Mutations in a minibinder against the Fe/S biogenesis protein NfuA

Target, NfuA from Eubacteriales (possibly a single domain): MNVEQRIEAILEEKVRPMLRSHGGEVRLDGYADGVVSVELLGACSGCPSADLSTRGMIEDILRAEVPEVTSVELTQAVDPELLAFARKLLGHETD

Starting binder, 85 residues: SIFKPLRRLMLQFIKALFRSEALQEKAERMMERLFKKYPEETPESAKKILKEFLEFMVQMLKKHPPKSERAAKALLELYEEAKAN

Co-folded model of the target and the binder:
């Protein structure tokens, strides 16, 4: 398996069960040069310090299991409501 | 105002797509320049701002790999929709 596939396997085995038990979710968004990019999702009210703690836990788990990983970073999602706004704006007649 | 959700969307793309603070600042400067170029808060102005912003961001992504692959896909989809309309 390539590095990304191994990262995904470890996320599924060791990370997602814990996050799901607290109403959270993680999505692998990319990997380059030792840096894993993840998006944190969930129904819980967001807390910046909780997100940073979760990032650290994922980083510790991944570095222990995948030697190529040096760090984990959080990526921001683009709000689906703002994407819908943009599509409506582009689709409206402006004659 | 129609500019508020547009500005929020543009900022989210900038933060999601660029790792470098320098690239983010460059994109933010272009964003502010577009709002100055089309100052009337109308749907027509917002559409022009968005179209020009999408073109700028696509050109930047040709030179700089995106931080978020998912955000890059969303940007490219909007860009293609903008070209079709």
């Amino acid at each position: 398996m390539n590095v990304e596939q191994r990262i995904e396997a470890i996320l599924e085995e060791k990370v997602r069960p814990m996050l799901r038990s607290h109403g959270g979710e993680v999505r692998l968004d990319g990997y380059a040069d030792g840096v894993v990019s993840v998006e944190l999702l969930g129904a819980c009210s967001g807390c910046p310090s909780a997100d940073l703690s979760t990032r650290g836990m994922i980083e510790d788990i991944l570095r222990a299991e995948v030697p190529e990983v040096t760090s984990v970073e959080l990526t921001q999602a683009v709000d689906p409501e703002l994407l819908a706004f943009a599509r409506k704006l582009l689709g409206h007649e402006t004659d | 105002s129609i500019f508020k959700p547009l500005r929020r969307l543009m900022l989210q793309f900038i933060k999601a797509l660029f790792r470098s603070e320098a690239l983010q600042e460059k994109a933010e400067r272009m964003m502010e320049r577009l709002f100055k170029k089309y100052p009337e808060e109308t749907p027509e102005s917002a559409k022009k701002i968005l179209k020009e912003f999408l073109e700028f961001m696509v050109q930047m992504l040709k030179k700089h790999p995106p931080k978020s692959e998912r955000a890059a896909k969303a940007l490219l989809e909007l860009y293609e929709e903008a070209k079709a309309n």

The site had two parts. One was the target's C-terminal helix, where L82, L83, F85, A86, L89 and L90 offered a nonpolar surface to binder helices 1, 3 and 4, with R87 alongside. The other was a more polar group of target strands bearing R27, D29, S37, E39, E73 and T75, near the binder's loops and the start of helix 4. All structures and binding effects described here were computed, and none was measured.

Each variant was compared with the parent sequence, meaning the best design up to that point. Mutations always refer to the binder.

Variant 1. P5->L and K15->N, both in helix 1, were together predicted to be neutral. P5 lay against target F85, and the larger leucine reached target L82 as well. K15 had only grazed target Q76, and asparagine found no lasting partner. The added nonpolar contact brought no evident advantage, and the starting design remained the parent sequence.

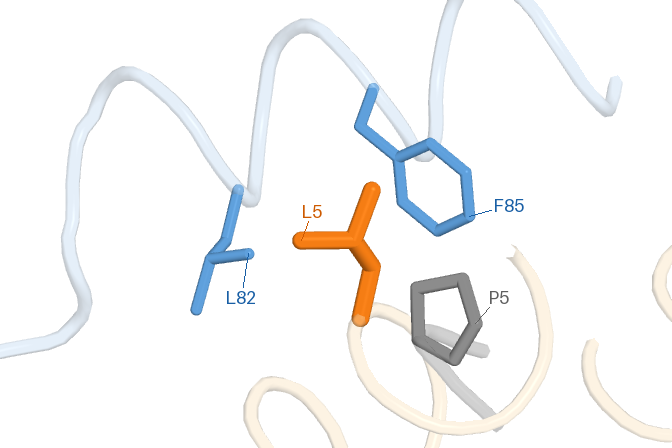
P5->L beside target L82 and F85, with the old side chain in gray, the new one in orange and target residues in blue. The close-ups each come from a single predicted structure, whose polar contacts are dashed; a bond that most other predictions lack is treated as absent in the text.

Variant 2. K51->Q in helix 3 left computed binding about the same. The lysine had rested on target L90, presumably through its hydrocarbon stem, whereas the shorter glutamine hardly reached it. That contact seemed dispensable, perhaps because other binder residues also covered L90. The mutation was not kept.

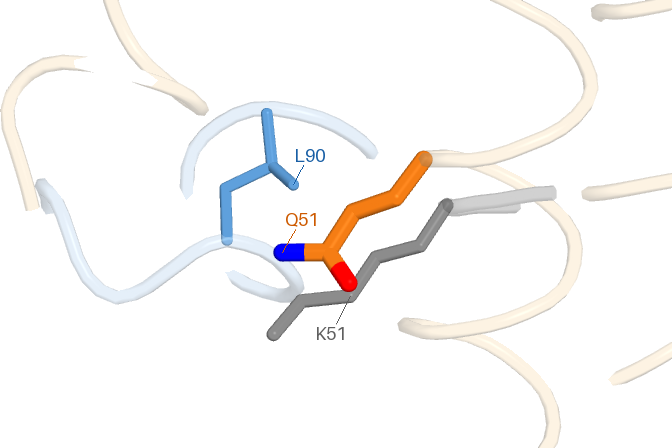
K51->Q beside target L90.

Variant 3. E44->K, also in helix 3, was predicted to be neutral. The glutamate had no persistent contact with the target, and the lysine just brushed target T94. Elsewhere, binder L78 picked up contact with target R87. Reversing this charge near the target's acidic tail was not enough by itself, and the parent sequence stood.

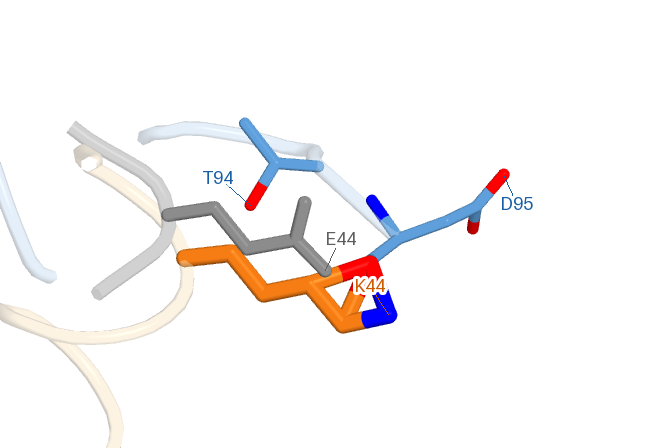
E44->K near target T94 and D95.

Variant 4. With L50->V in helix 3 and R70->H in helix 4, predicted binding was essentially unchanged. Valine kept the contact with target L90 but no longer reached A86. R70 had formed salt bridges with target D29 and E39 while lying close to the like charge of target R27. Histidine gave up those bridges but lay against R27 and hydrogen-bonded to D29. Relief of repulsion may have offset the lost attraction, though the paired mutations left that uncertain. Neither was retained.

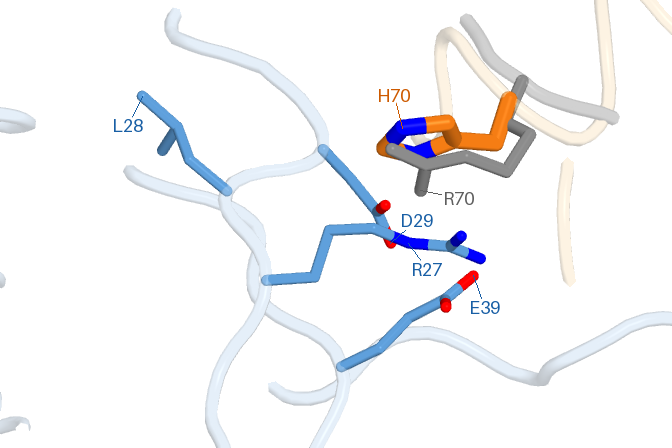
R70->H among target R27, D29 and E39.

Variant 5. K15->Q in helix 1 and E69->L at the start of helix 4 made neither a better nor a poorer predicted binder. Glutamine grazed target Q76, as lysine had. E69 had made only glancing contact with target D29, and leucine did little more with D29 and G30. Simply removing the negative charge beside that aspartate did not appear to help, and the parent sequence stayed.

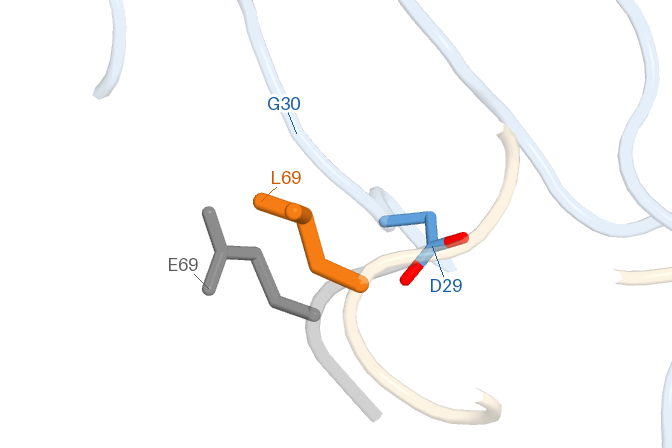
E69->L near target D29 and G30.

Variant 6. L75->F and A82->S in helix 4 had no clear effect on computed binding. Position 75 made no lasting target contact with either side chain, and serine sat against target L90 much as alanine had. Binder E81 gained contact with target H92, and binder N85 hydrogen-bonded to it, but these additions at the edge of the site brought no net gain. Both mutations were dropped.

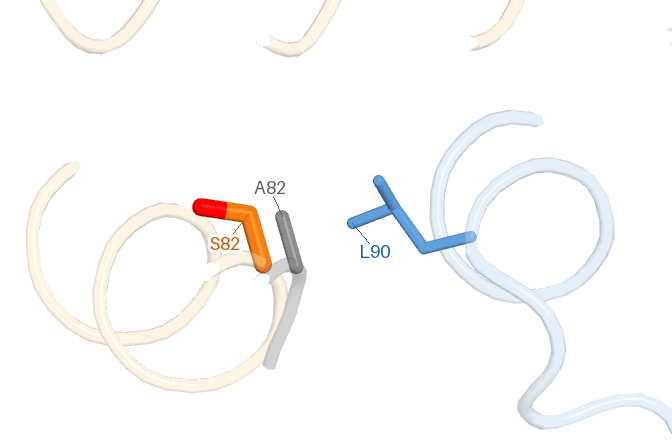
A82->S beside target L90.

Variant 7. The combination of K67->R, in the loop before helix 4, and E81->I, within that helix, was predicted to be neutral. K67 had lain against target E73 and T75. Arginine kept the T75 contact, formed a salt bridge with E73 and hydrogen-bonded to the backbone of target L74. Isoleucine, meanwhile, traded the salt bridge between binder E81 and target R87 for packing against R87, L90 and H92. A gain and a loss may have cancelled, or both mutations may have mattered little. The starting design was still the parent sequence.

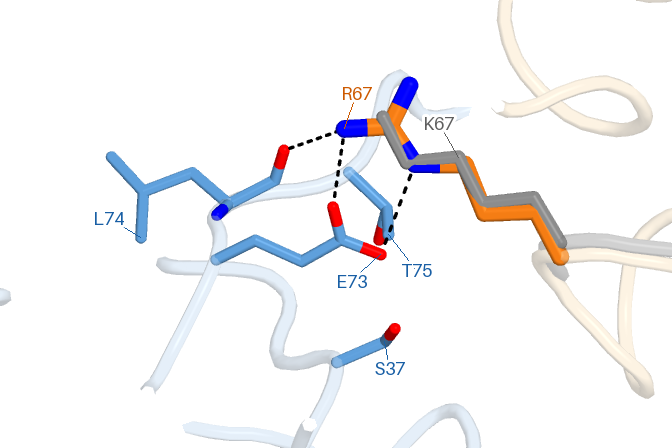
K67->R near target S37, E73, L74 and T75.

Variant 8. K67->R together with E69->R made predicted binding much stronger. R67 again bridged to target E73, and it made a backbone hydrogen bond with target S37. Where E69 had scarcely met the target, R69 formed a salt bridge with target E4, lay across D29 and G30, and hydrogen-bonded to D29, including backbone to backbone. Binder R70 also stopped packing against target R27.

Positive side chains plausibly suited this acidic patch, and the backbone bonds suggested a closer seating on the strand. Since K67->R had brought no gain in variant 7, E69->R was the likelier contributor, but neither was tested alone. This variant became the parent sequence.

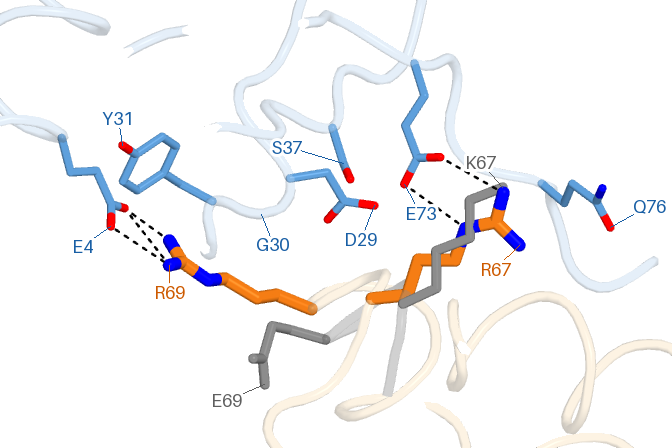
K67->R and E69->R with target E4, D29, G30, S37 and E73.

Variant 9. P43->A and E44->K in helix 3 were jointly predicted to stabilize the complex. P43 had only skimmed target L89, whereas alanine settled against target H92, and K44 now rested on target T94. Further away, binder R67 gained a hydrogen bond to the target L74 backbone, and binder R70 and N85 gained contact with target A77 and L90, respectively. Binder R19 and K51 lost contact with target V35 and L90.

E44->K alone had been neutral in an earlier background, so the benefit may have needed the alanine, perhaps because removing proline let the helix adjust to the target's tail. Both mutations were carried forward.

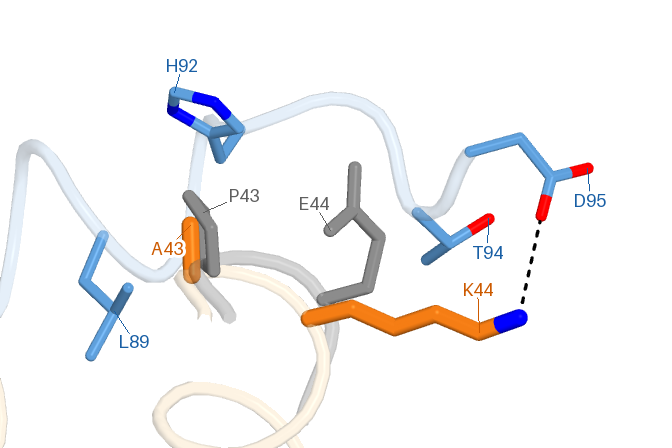
P43->A and E44->K near target L89, H92, T94 and D95.

Variant 10. Computed binding went up with Q12->V in helix 1. The glutamine had hydrogen-bonded to the backbone of target D79, and valine replaced that bond with packing on target V78. Binder L9 also reached target A86, binder R19 regained target V35, and binder K47 met target H92. As the only mutation, valine could take the credit. A compact nonpolar side chain probably fitted beside V78 better than a flexible amide that was costly to strip of water. This became the new parent sequence.

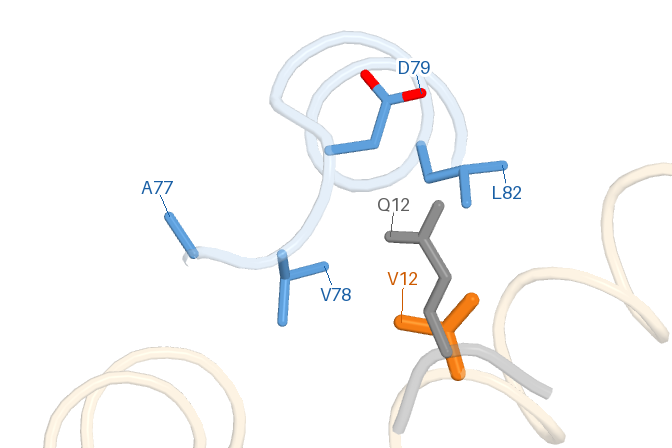
Q12->V beside target A77, V78, D79 and L82.

Variant 11. A43->P with R69->K gave a poorer predicted binder. The restored proline still touched target H92, but nearby binder K47 lost its packing on target H92 and T94. K69 preserved the salt bridge with target E4 and the hydrogen bonds to D29, yet no longer covered G30, and binder P65 left target A32. Either proline's rigidity or the loss of arginine's broad, flat end could have been responsible. The parent sequence kept A43 and R69.

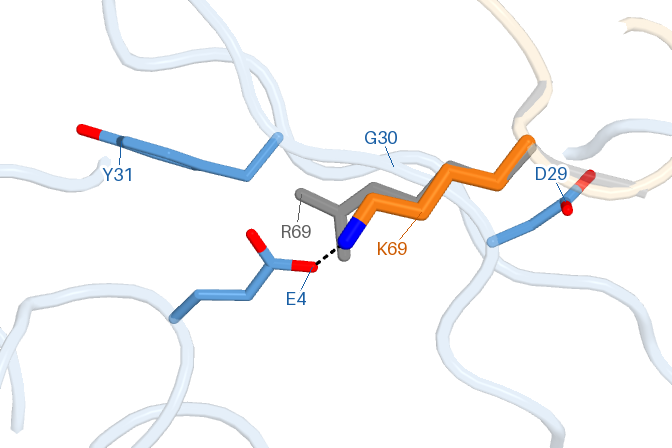
R69->K near target E4, D29, G30 and Y31.

Variant 12. A43->I alone left predicted binding about where it was. Isoleucine lay against target H92 as alanine had. Binder K47 again lost its packing on target H92 and T94, while binder K44 made contact with T94. Position 43 evidently had room for a larger side chain, and the loss of that K47 packing seemed an insufficient explanation for variant 11. Alanine was retained.

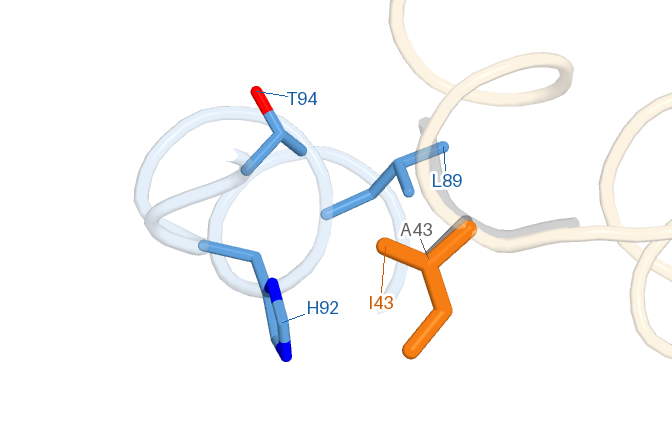
A43->I near target L89, H92 and T94.

Variant 13. S68->D, in the loop before helix 4, and L78->I, within the helix, were predicted to destabilize the complex greatly. S68 had hydrogen-bonded to target D29 and rested on T75. Aspartate lost both contacts and put a negative charge next to D29. Isoleucine still touched target A86 and R87 but not L90, and binder A43 and K47 lost packing on the target's tail. Turning a hydrogen bond into a repulsion was the most obvious liability, although the altered side-chain branching at position 78 may have contributed. Neither mutation was kept.

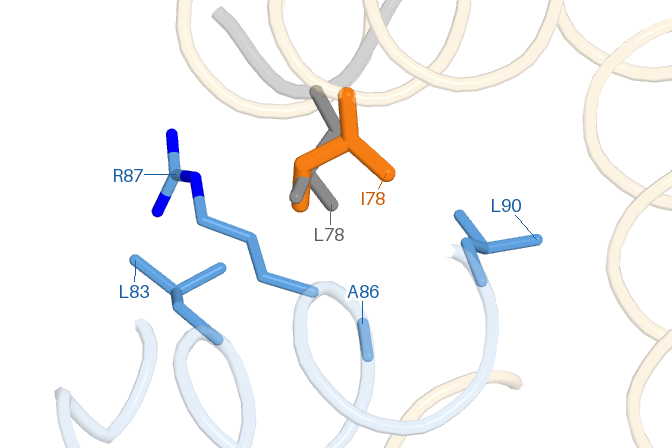
L78->I among target L83, A86, R87 and L90.

Variant 14. F3->E and P5->A in helix 1 were predicted to be neutral. Position 3 had no stable target contact before or after, and alanine took proline's place against target F85. Binder I2 lost contact with F85, while binder V12 gained target L82. Taken with variant 1, this suggested that position 5 tolerated nonpolar side chains of different sizes. The parent sequence was unchanged.

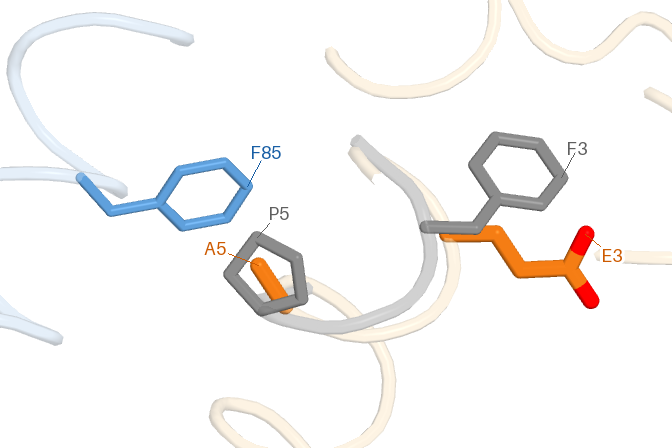
F3->E and P5->A, shown with target F85.

Variant 15. Predicted binding was weaker with the loop mutations R19->V and S68->H. R19 had touched target V35, hydrogen-bonded to S37 and formed a salt bridge with E73. Valine made only packing contacts, with target A32, D33 and V35. Histidine stayed on target T75 and hydrogen-bonded to S37 and E73, but gave up the serine's bond to D29. Binder F13 also lost target V78 and L83, and binder P65 lost target A32. The new bonds apparently did not compensate for these losses, though the blame could not be divided between the mutations. Both were discarded.

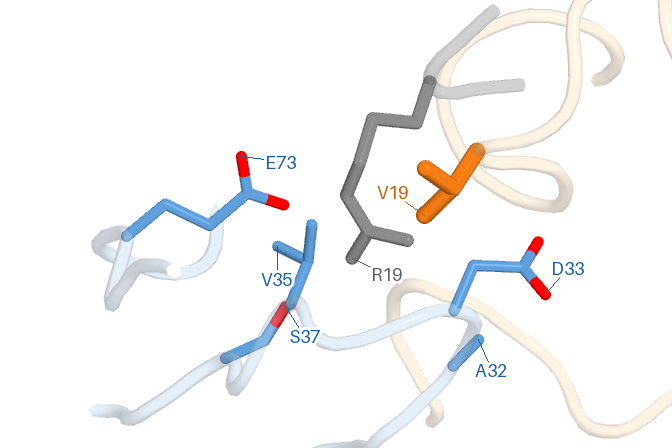
R19->V near target A32, D33, V35, S37 and E73.

Variant 16. Computed binding went down sharply with R19->P in the loop after helix 1 and E81->V in helix 4. Like valine before it, P19 lay on target A32, D33 and V35 without the arginine's bonds to S37 and E73. V81 touched target L90 but gave up the salt bridge with R87. Binder R67 also lost its hold on target L74 and T75, and binder P65 again left target A32. Salt bridges were thus removed from both parts of the site. Because E81->I had been tolerated alongside K67->R, position 19 was the stronger suspect, but it was never mutated alone. The parent sequence was retained.

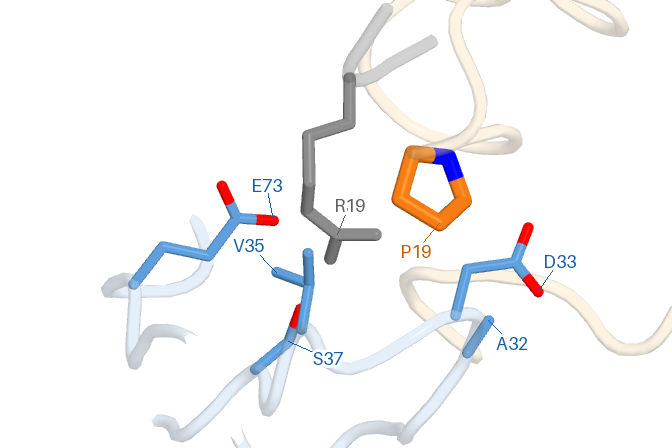
R19->P near target A32, D33, V35, S37 and E73.

The best design overall was variant 10, which carried Q12->V, P43->A, E44->K, K67->R and E69->R. Its predicted binding was much stronger than that of the starting design, and its interface was modelled with confidence.

Final binder: SIFKPLRRLMLVFIKALFRSEALQEKAERMMERLFKKYPEETAKSAKKILKEFLEFMVQMLKKHPPRSRRAAKALLELYEEAKAN

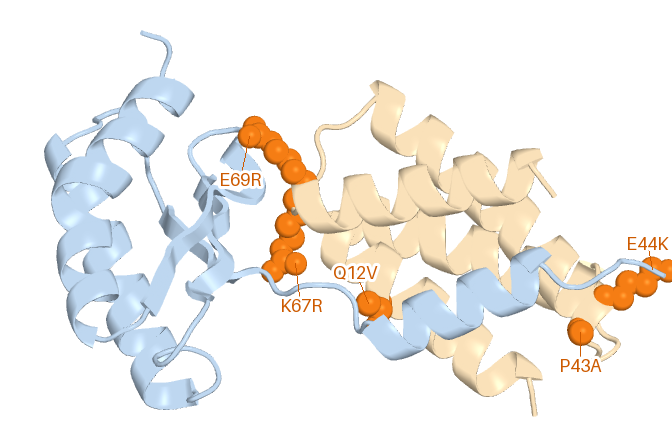
The whole final complex, with the target in pale blue, the binder in pale orange and side chains that differ from the start as orange spheres.

Along the target's C-terminal helix and the preceding V78, the predictions favored nonpolar cover. Binder I2, P5 and L6 met target F85, binder L9 and F13 met target L82 and L83, and binder A46, L50, L78 and A82 surrounded target A86, L89 and L90. Valine at binder position 12, against target V78, was the one improvement traced to a single mutation. Binder K47 hydrogen-bonded to the backbone at the end of this helix, and binder E77 and E81 paired with target R87. Near the target's tail, A43 with K44 was favored, and isoleucine also served at position 43. Extra bulk at positions 5 and 43 offered no evident benefit.

On the strands and nearby E4, the predictions favored positive charge and hydrogen bonding: binder R19 and R67 at target S37 and E73, binder R69 at target E4 and D29, and a small, uncharged hydrogen-bond donor, S68, beside D29. They argued against an acidic or bulky residue at position 68, a nonpolar replacement for R19, and proline at 43 combined with lysine at 69. Each of these cautions came from paired mutations, so the effects of the individual residues remained inferences.